A phenylalanine set among aliphatic side chains marked the binding site on this target, a response regulatory domain-containing protein from Salinarimonas. Acidic residues lined one flank of the site and basic residues the other.

Target sequence: MNTVLLVDADVIVRNQLAEFLRECGLRVVEASSAEEARTFLAEAALGIDVVLVDARLPGTETAFALRGFVASAHPEATVILAGSLDKAVDHAADLCEDGPDMPKPYDPKSVLDRIKRLRAERDRES

Starting binder, a 63-residue minibinder: MSEAERALRRLAEIANRLVREGRLSPIRAFLSLLMAGIRILRGEDPREVYRRVARIFRERYGQ

Predicted structure:
Amino acid sequence: MNTVLLVDADVIVRNQLAEFLRECGLRVVEASSAEEARTFLAEAALGIDVVLVDARLPGTETAFALRGFVASAHPEATVILAGSLDKAVDHAADLCEDGPDMPKPYDPKSVLDRIKRLRAERDRES
Amino acid sequence: MSEAERALRRLAEIANRLVREGRLSPIRAFLSLLMAGIRILRGEDPREVYRRVARIFRERYGQ
């Protein structure tokens, strides 16, 4: 119930969604491809309950193929395909609200501070 | 104030109103605004991001 495998090739989006879900009390495993996701799913100790995957996942294996694999090899896990960033947001919010911990209210105005920090970090990188 | 900051502040005002009205959860508001900010950070036009997210807020949560 508590572990999400988040599959998205966009490093910034994936990291921020993962941070959000972790702040909601969920454990998050991040993968950038269907191949990497299969590797994590094979590790029974991770206890993956939900796979949240970008439907437009690049690479040789599609998100649909990953869903088929999970349905056959790991039927205990639920796969959620997100067809857009807006849909991924909706699914992540649903997971947070239905998770094991009570969701914490966030101040919408604090987003500006987080974006400023991300921008500053990017400007400092080499 | 940059175009990016102005767009995000305007979206935050809309989101805050919807939250006060009980139409939008604070969690969804925060995450929606965060993703809007990330789109702008990646180089999308702040005006276009504003229009898109504001339309979603209106269509999904407004009356």
């Amino acid at each position: 119930m508590n572990t999400v495998l988040l599959v998205d090739a966009d490093v910034i989006v994936r990291n921020q969604l993962a941070e959000f879900l972790r702040e909601c009390g969920l454990r998050v495993v991040e993968a950038s491809s269907a191949e990497e996701a299969r590797t994590f799913l094979a590790e029974a100790a991770l206890g993956i309950d939900v796979v949240l995957v970008d439907a437009r996942l690049p690479g040789t294996e599609t998100a649909f193929a990953l869903r088929g694999f999970v349905a056959s090899a790991h039927p205990e896990a639920t796969v959620i395909l997100a067809g857009s960033l807006d849909k991924a947001v909706d699914h992540a919010a649903d997971l947070c609200e239905d998770g094991p911990d009570m969701p914490k209210p966030y101040d919408p105005k604090s987003v500006l501070d987080r974006i400023k920090r991300l921008r500053a970090e990017r400007d400092r990188e080499s | 104030m940059s175009e990016a900051e102005r767009a995000l502040r305007r979206l935050a005002e809309i989101a805050n109103r919807l939250v006060r009205e009980g139409r939008l959860s604070p969690i969804r508001a925060f995450l929606s605004l965060l993703m809007a900010g990330i789109r702008i950070l990646r180089g999308e036009d702040p005006r276009e991001v504003y229009r898109r997210v504001a339309r979603i807020f209106r269509e999904r949560y407004g009356q």

The binder laid its second helix across target Phe20 and the surrounding surface, with its first and third helices touching the edges. All structures and binding outcomes here were computed predictions, not measurements. Each candidate was built on the working design, the best up to that point, and compared with it.

## Candidate 1: L33M

With L33M in place, the binder was predicted to hold the target about as before. On the second helix, methionine lay against target Pro108 and Val111 just as leucine had, so either nonpolar side chain apparently served. The working design kept Leu33.

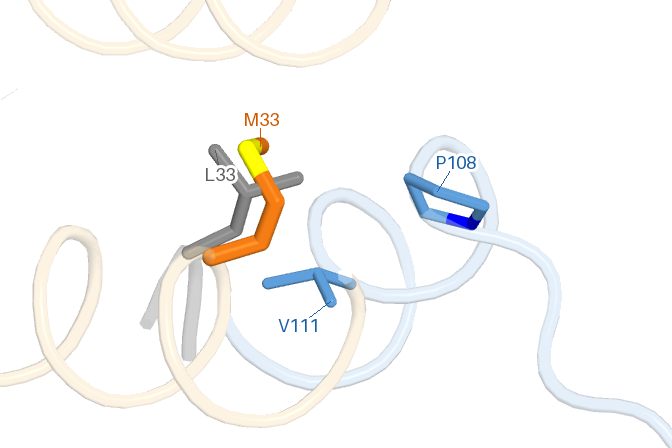
L33M beside target Pro108 and Val111, with the old side chain in gray, the new one in orange and target residues in blue. These views use one predicted model apiece and draw its polar contacts as dashes; the discussion ignores those that don't recur across predictions.

## Candidate 2: A4I+R28W

A4I+R28W left the design a weaker predicted binder, with no reliable placement on the target. Binder Ala4, on the first helix, had made no steady contact, whereas Arg28 had touched target Ala93 and formed salt bridges with Asp94 and Glu97. Losing that charge pairing was the likelier cause, though neither mutation was tested alone. Both were dropped.

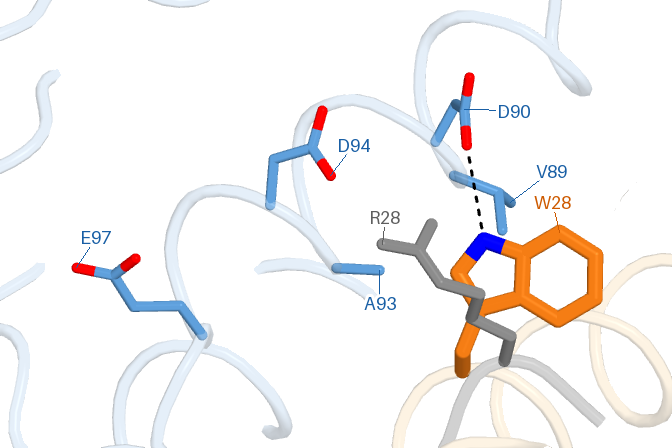
R28W with target Asp90, Ala93, Asp94 and Glu97.

## Candidate 3: I38K

Checked in silico, I38K looked like a downgrade and was discarded. Binder Ile38 had rested against target Ile12 and Gln16, and the lysine variant could not be positioned with confidence. A flexible, charged side chain was probably a poor substitute for a compact hydrophobic one there.

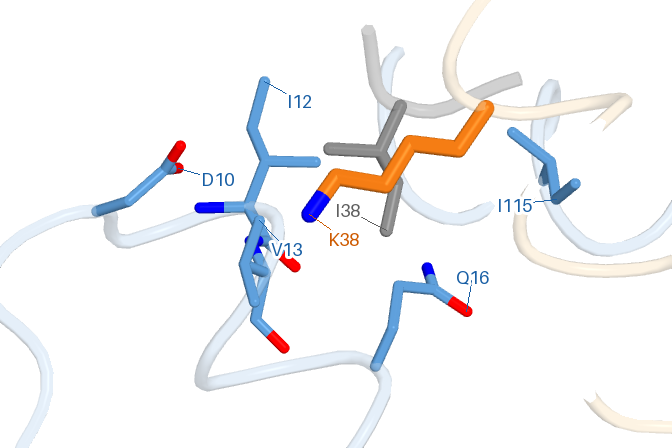
I38K with target Asp10, Ile12, Val13 and Gln16.

## Candidate 4: L8V+R9E

L8V+R9E seemed to leave predicted affinity about intact. On the first helix, valine kept leucine's contacts with target Leu112 and Ile115. Glutamate still touched Leu112 and removed a positive charge from beside target Lys116, while the salt bridge from binder Glu5 moved from Lys116 to Arg119. The pair brought no net gain and was not kept.

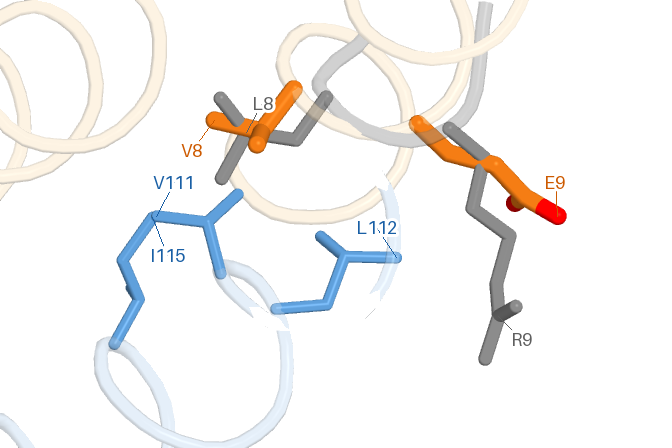
L8V+R9E with target Val111, Leu112 and Ile115.

## Candidate 5: F30L

Introduced into this binder, F30L was a setback for predicted binding. The ring of binder Phe30 had lain against target Tyr106, Val111 and Arg114. With leucine the complex became uncertain, suggesting that this spot needed the broad aromatic face. Phe30 stayed.

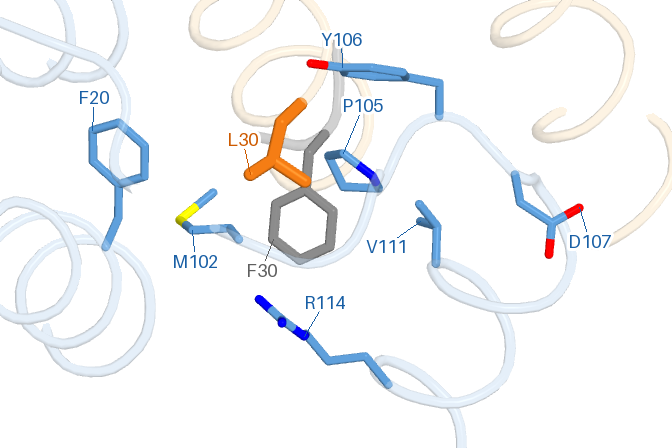
F30L with target Phe20, Tyr106, Val111 and Arg114.

## Candidate 6: M35F

Once M35F was made, the binder was predicted to grip the target more tightly. Binder Met35 had touched target Leu17, Leu85 and Val89. Phenylalanine kept these contacts and reached Val13 and Gln16 as well, probably filling the largely hydrophobic patch more completely. M35F entered the working design.

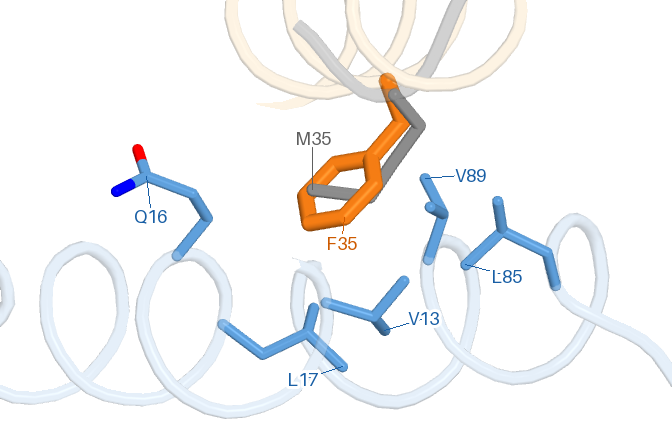
M35F with target Val13, Gln16, Leu17, Leu85 and Val89.

## Candidate 7: L34F

L34F made for a weaker binder in the prediction. Binder Leu34 had leaned on target Arg114, and phenylalanine added Gln16, Ile115 and Leu118, while binder Ile38 lost its contact with Gln16. The ring may have crowded its neighbour despite reaching more of the target. Leu34 was retained.

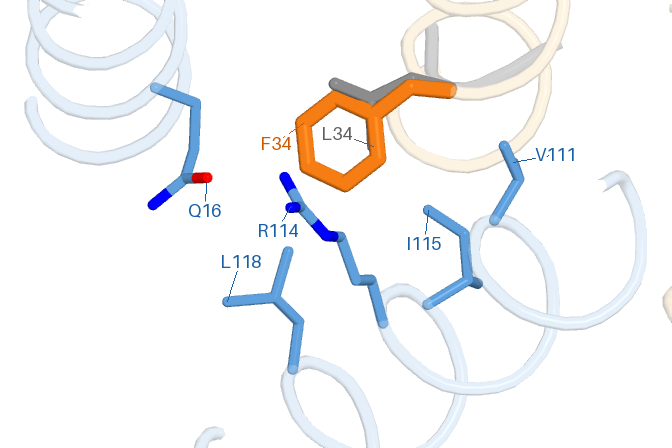
L34F with target Gln16, Arg114, Ile115 and Leu118.

## Candidate 8: I27V+F35Y

In silico, I27V+F35Y looked like a severe downgrade, and no dependable binding arrangement emerged. Binder Ile27, near the start of the second helix, had touched target Phe20 and Cys96. Tyrosine at 35 would bring a hydroxyl into the patch around target Leu17, Leu85 and Val89, a plausible penalty that could not be separated from the effect of valine. Neither was kept.

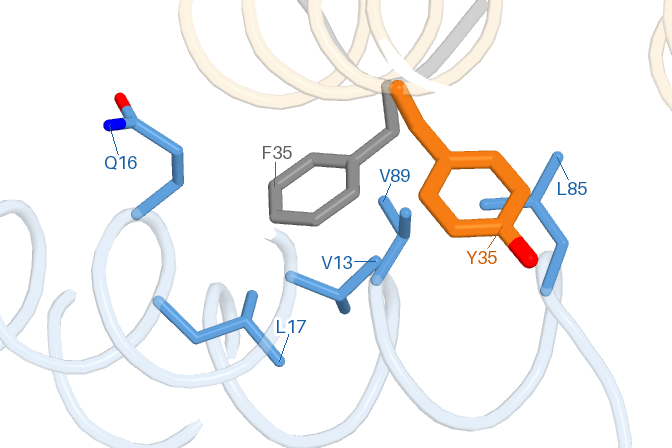
F35Y with target Val13, Gln16, Leu17, Leu85 and Val89.

## Candidate 9: L34M+L41V

L34M+L41V seemed to diminish predicted affinity sharply and left the binder's position unresolved. Binder Leu34 had touched target Arg114. Leu41, late in the same helix, had met target Ile115, Leu118 and Arg119, with a backbone hydrogen bond to Arg122. Valine may have been too short to span these, though methionine could also have contributed. Both leucines stayed.

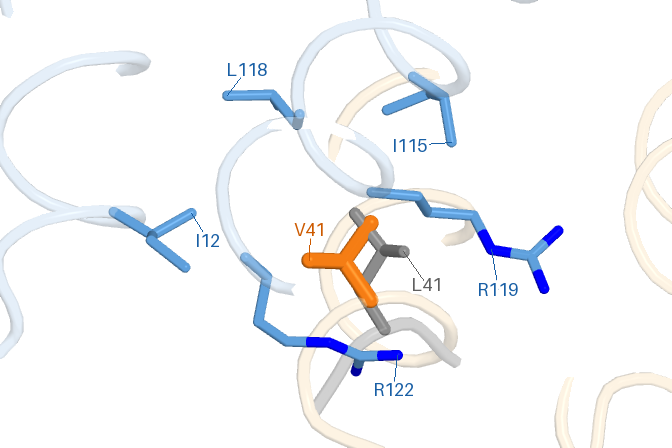
L41V with target Ile115, Leu118, Arg119 and Arg122.

## Candidate 10: F30Y+R39K

Introduced together, F30Y+R39K were a major setback for predicted binding, giving no trustworthy complex. Binder Phe30 had sat among target Phe20, Tyr106, Val111 and Arg114, while Arg39 had touched Leu85 and paired with Asp86. A poorly accommodated hydroxyl, the shorter reach of lysine, or both might have been responsible. The pair was dropped.

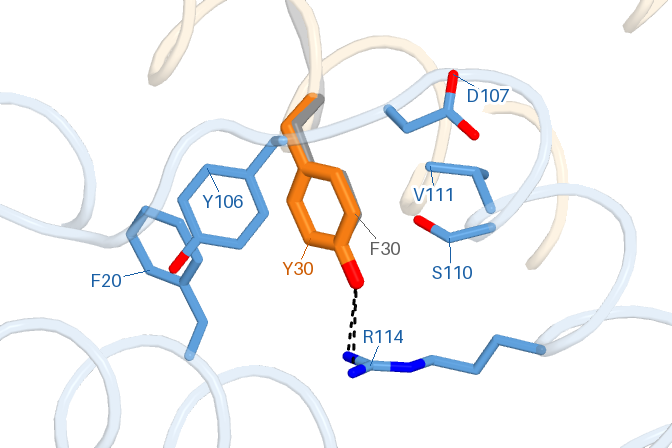
F30Y with target Phe20, Tyr106, Val111 and Arg114.

## Candidate 11: L33F+L41Q

With L33F+L41Q, the binder was predicted to hold the target far more loosely, and its placement was uncertain. Phenylalanine added bulk where binder Leu33 had met target Val111, and glutamine put a polar group where Leu41 had met Ile115 and Leu118. Either could have disturbed the fit, and neither was carried forward.

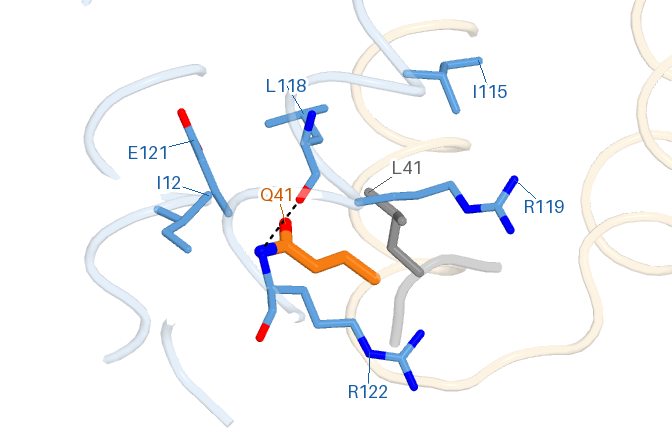
L41Q with target Ile115, Leu118, Arg119 and Arg122.

## Candidate 12: L31V

L31V left the design a stronger predicted binder and was adopted. Binder Leu31 had touched target Phe20, Val89, Ala92 and Ala93, and valine kept only Phe20 and Val89. Elsewhere, binder Glu5 gained contact with target Lys116, and binder Ile27 with Glu97. A side chain branched close to the backbone may have let the helix settle better.

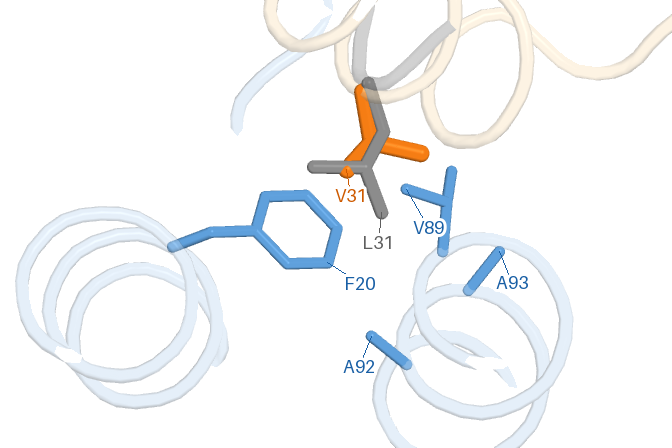
L31V with target Phe20, Val89, Ala92 and Ala93.

## Candidate 13: P26W

Checked computationally, P26W looked like a downgrade. Binder Pro26, at the start of the second helix, had only grazed target Tyr106. Tryptophan reached target Met102 and Pro103, but binder Ala29 shifted from Pro108 to Tyr106 and Glu5 lost its new contact with Lys116. The bulky ring may have nudged the binder out of place, so proline stayed.

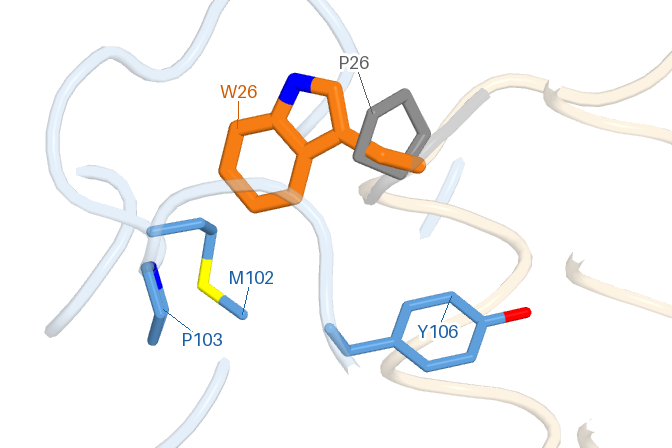
P26W with target Met102, Pro103 and Tyr106.

## Candidate 14: L34F+R60N

L34F+R60N seemed to cut predicted affinity steeply and was discarded. Phenylalanine again spread from target Arg114 to Gln16, Ile115 and Leu118, and this time binder Phe35 lost target Val13. On the third helix, asparagine gave up Arg60's salt bridge with target Asp90. The drop exceeded that for L34F alone, hinting that the bridge mattered, although the working design had changed in between.

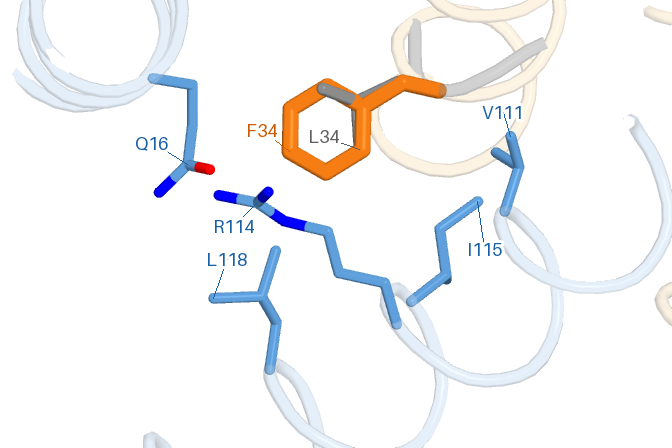
L34F with target Gln16, Arg114, Ile115 and Leu118.

## Candidate 15: V31I

Introduced into the working design, V31I was an improvement for predicted binding and was kept. Isoleucine touched target Phe20 and Val89, as valine had, so the contacts alone did not explain the gain. It may have combined valine's branching near the backbone with a fuller fit.

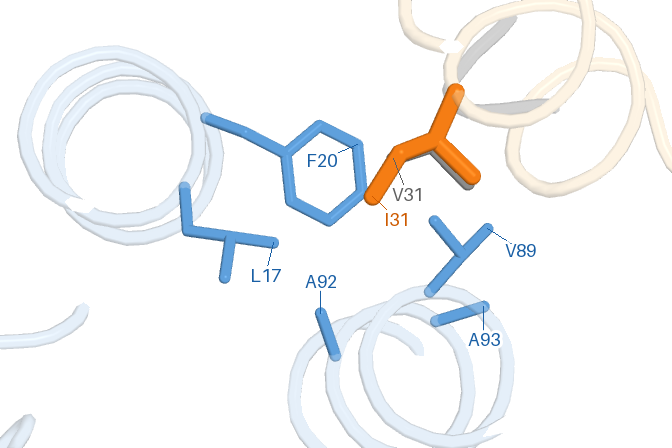
V31I with target Leu17, Phe20, Val89 and Ala93.

## Candidate 16: I38A

Once I38A was made, the modelled binder held the target much more loosely. Binder Ile38 had pressed against target Gln16, whereas alanine only brushed Ile12 and Gln16, and binder Leu41 shifted from target Ile115 to Ile12. Taken with I38K, this suggested that the position needed both bulk and nonpolar character. Ile38 remained.

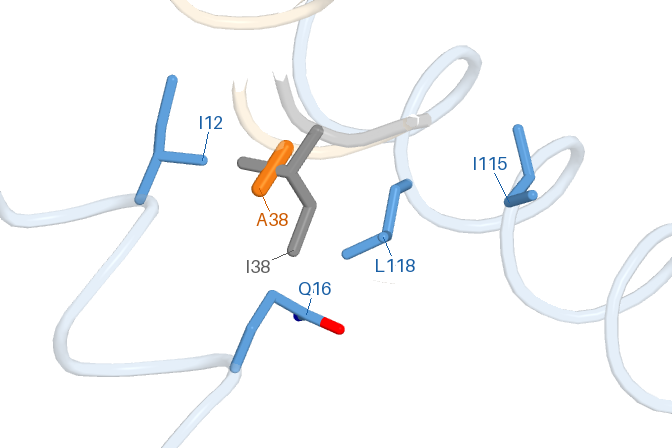
I38A with target Ile12, Gln16, Ile115 and Leu118.

## Candidate 17: L41E

L41E left the design a weaker predicted binder. Glutamate formed salt bridges with target Arg119 and Arg122, and kept the Ile115 contact and the backbone hydrogen bond to Arg122, but it lost leucine's packing against Leu118 and Arg119. The charge pairs apparently did not repay that loss, and Leu41 stayed.

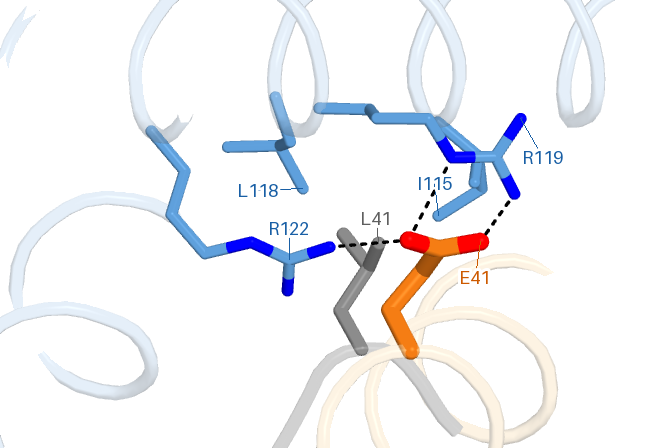
L41E with target Ile115, Leu118, Arg119 and Arg122.

## Candidate 18: I27S+R42K

Checked in silico, I27S+R42K looked like an upgrade, and both mutations were adopted. Serine kept isoleucine's contact with target Phe20 but gave up Cys96, Glu97 and Tyr106, and binder Pro26 settled against Tyr106. Lysine preserved arginine's salt bridge with target Asp10 and let go of Val13. Smaller side chains at the ends of the helix may have eased its seating, but neither could be credited alone.

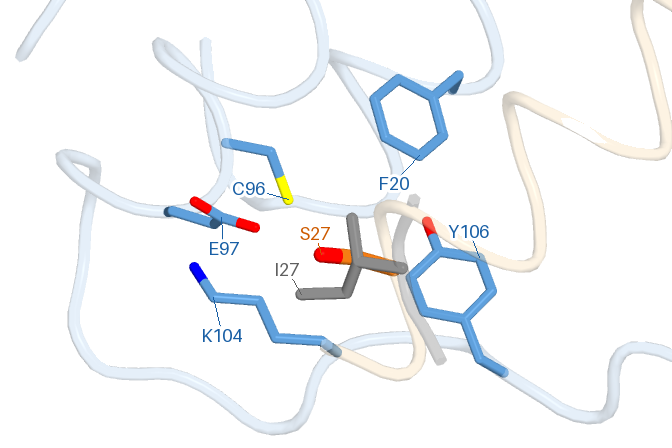
I27S with target Phe20, Cys96, Glu97 and Tyr106.

## Candidate 19: I31V

I31V seemed to diminish predicted affinity greatly and was not kept. Both side chains touched target Phe20 and Val89, so the contacts did not account for the size of the drop. Its direction agreed with V31I, and isoleucine's extra carbon may have mattered more once binder residue 27 was a small serine.

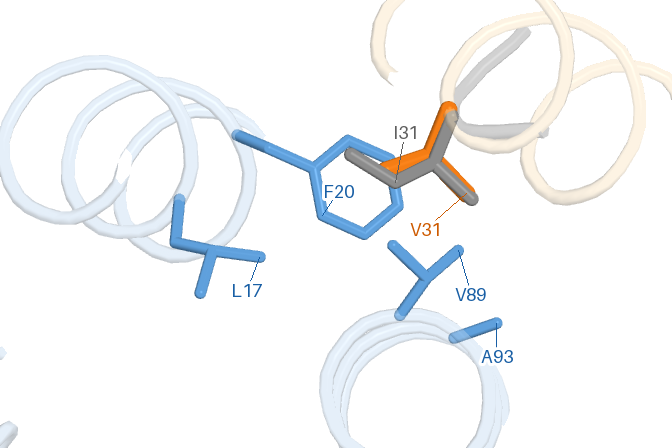
I31V with target Leu17, Phe20, Val89 and Ala93.

## The resulting design

Candidate 18 was the best overall. It carried I27S+L31I+M35F+R42K, had a confidently modelled interface, and was predicted to bind far better than the starting design.

Final sequence: MSEAERALRRLAEIANRLVREGRLSPSRAFISLLFAGIRILKGEDPREVYRRVARIFRERYGQ

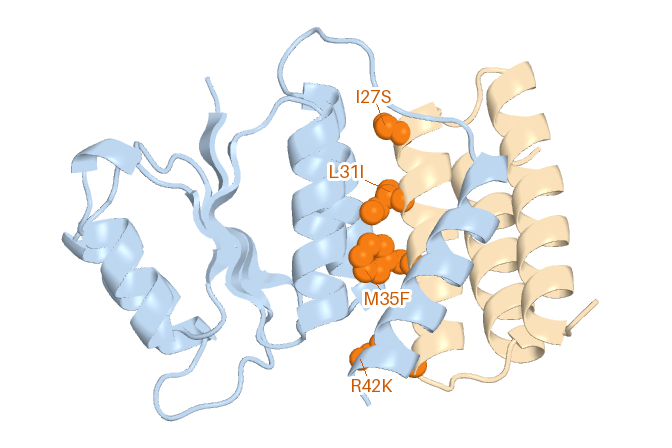
The whole final complex, with the target in pale blue, the binder in pale orange and the side chains that differ from the start as orange spheres.

## What the target wanted

The predictions favored a closely fitted hydrophobic face on the binder's second helix. Phenylalanine suited position 30, among target Phe20, Tyr106, Val111 and Arg114, and position 35, over Val13, Leu17, Leu85 and Val89. At 31, against target Phe20 and Val89, isoleucine outdid valine, which had outdone leucine. Leucine fared best at 34 and 41, beside target Arg114 and Leu118 respectively, and isoleucine at 38, beside Gln16. Position 33 accepted leucine or methionine.

Around that face, the favored design set positive charges against target acids: Arg28 with Asp90, Asp94 and Glu97, Arg39 with Asp86, Lys42 with Asp10, and Arg60 with Asp90. These positions were only varied in paired mutations, so their individual worth remained uncertain, as did that of serine at 27.

The predictions disfavored large rings at binder positions 26 and 34, leucine at 30, lysine or alanine at 38, and glutamate at 41. Tyrosine at 30 or 35 was suspect, though only tried alongside another mutation. Touching more of the target did not reliably help, and the models preferred side chains sized to their place.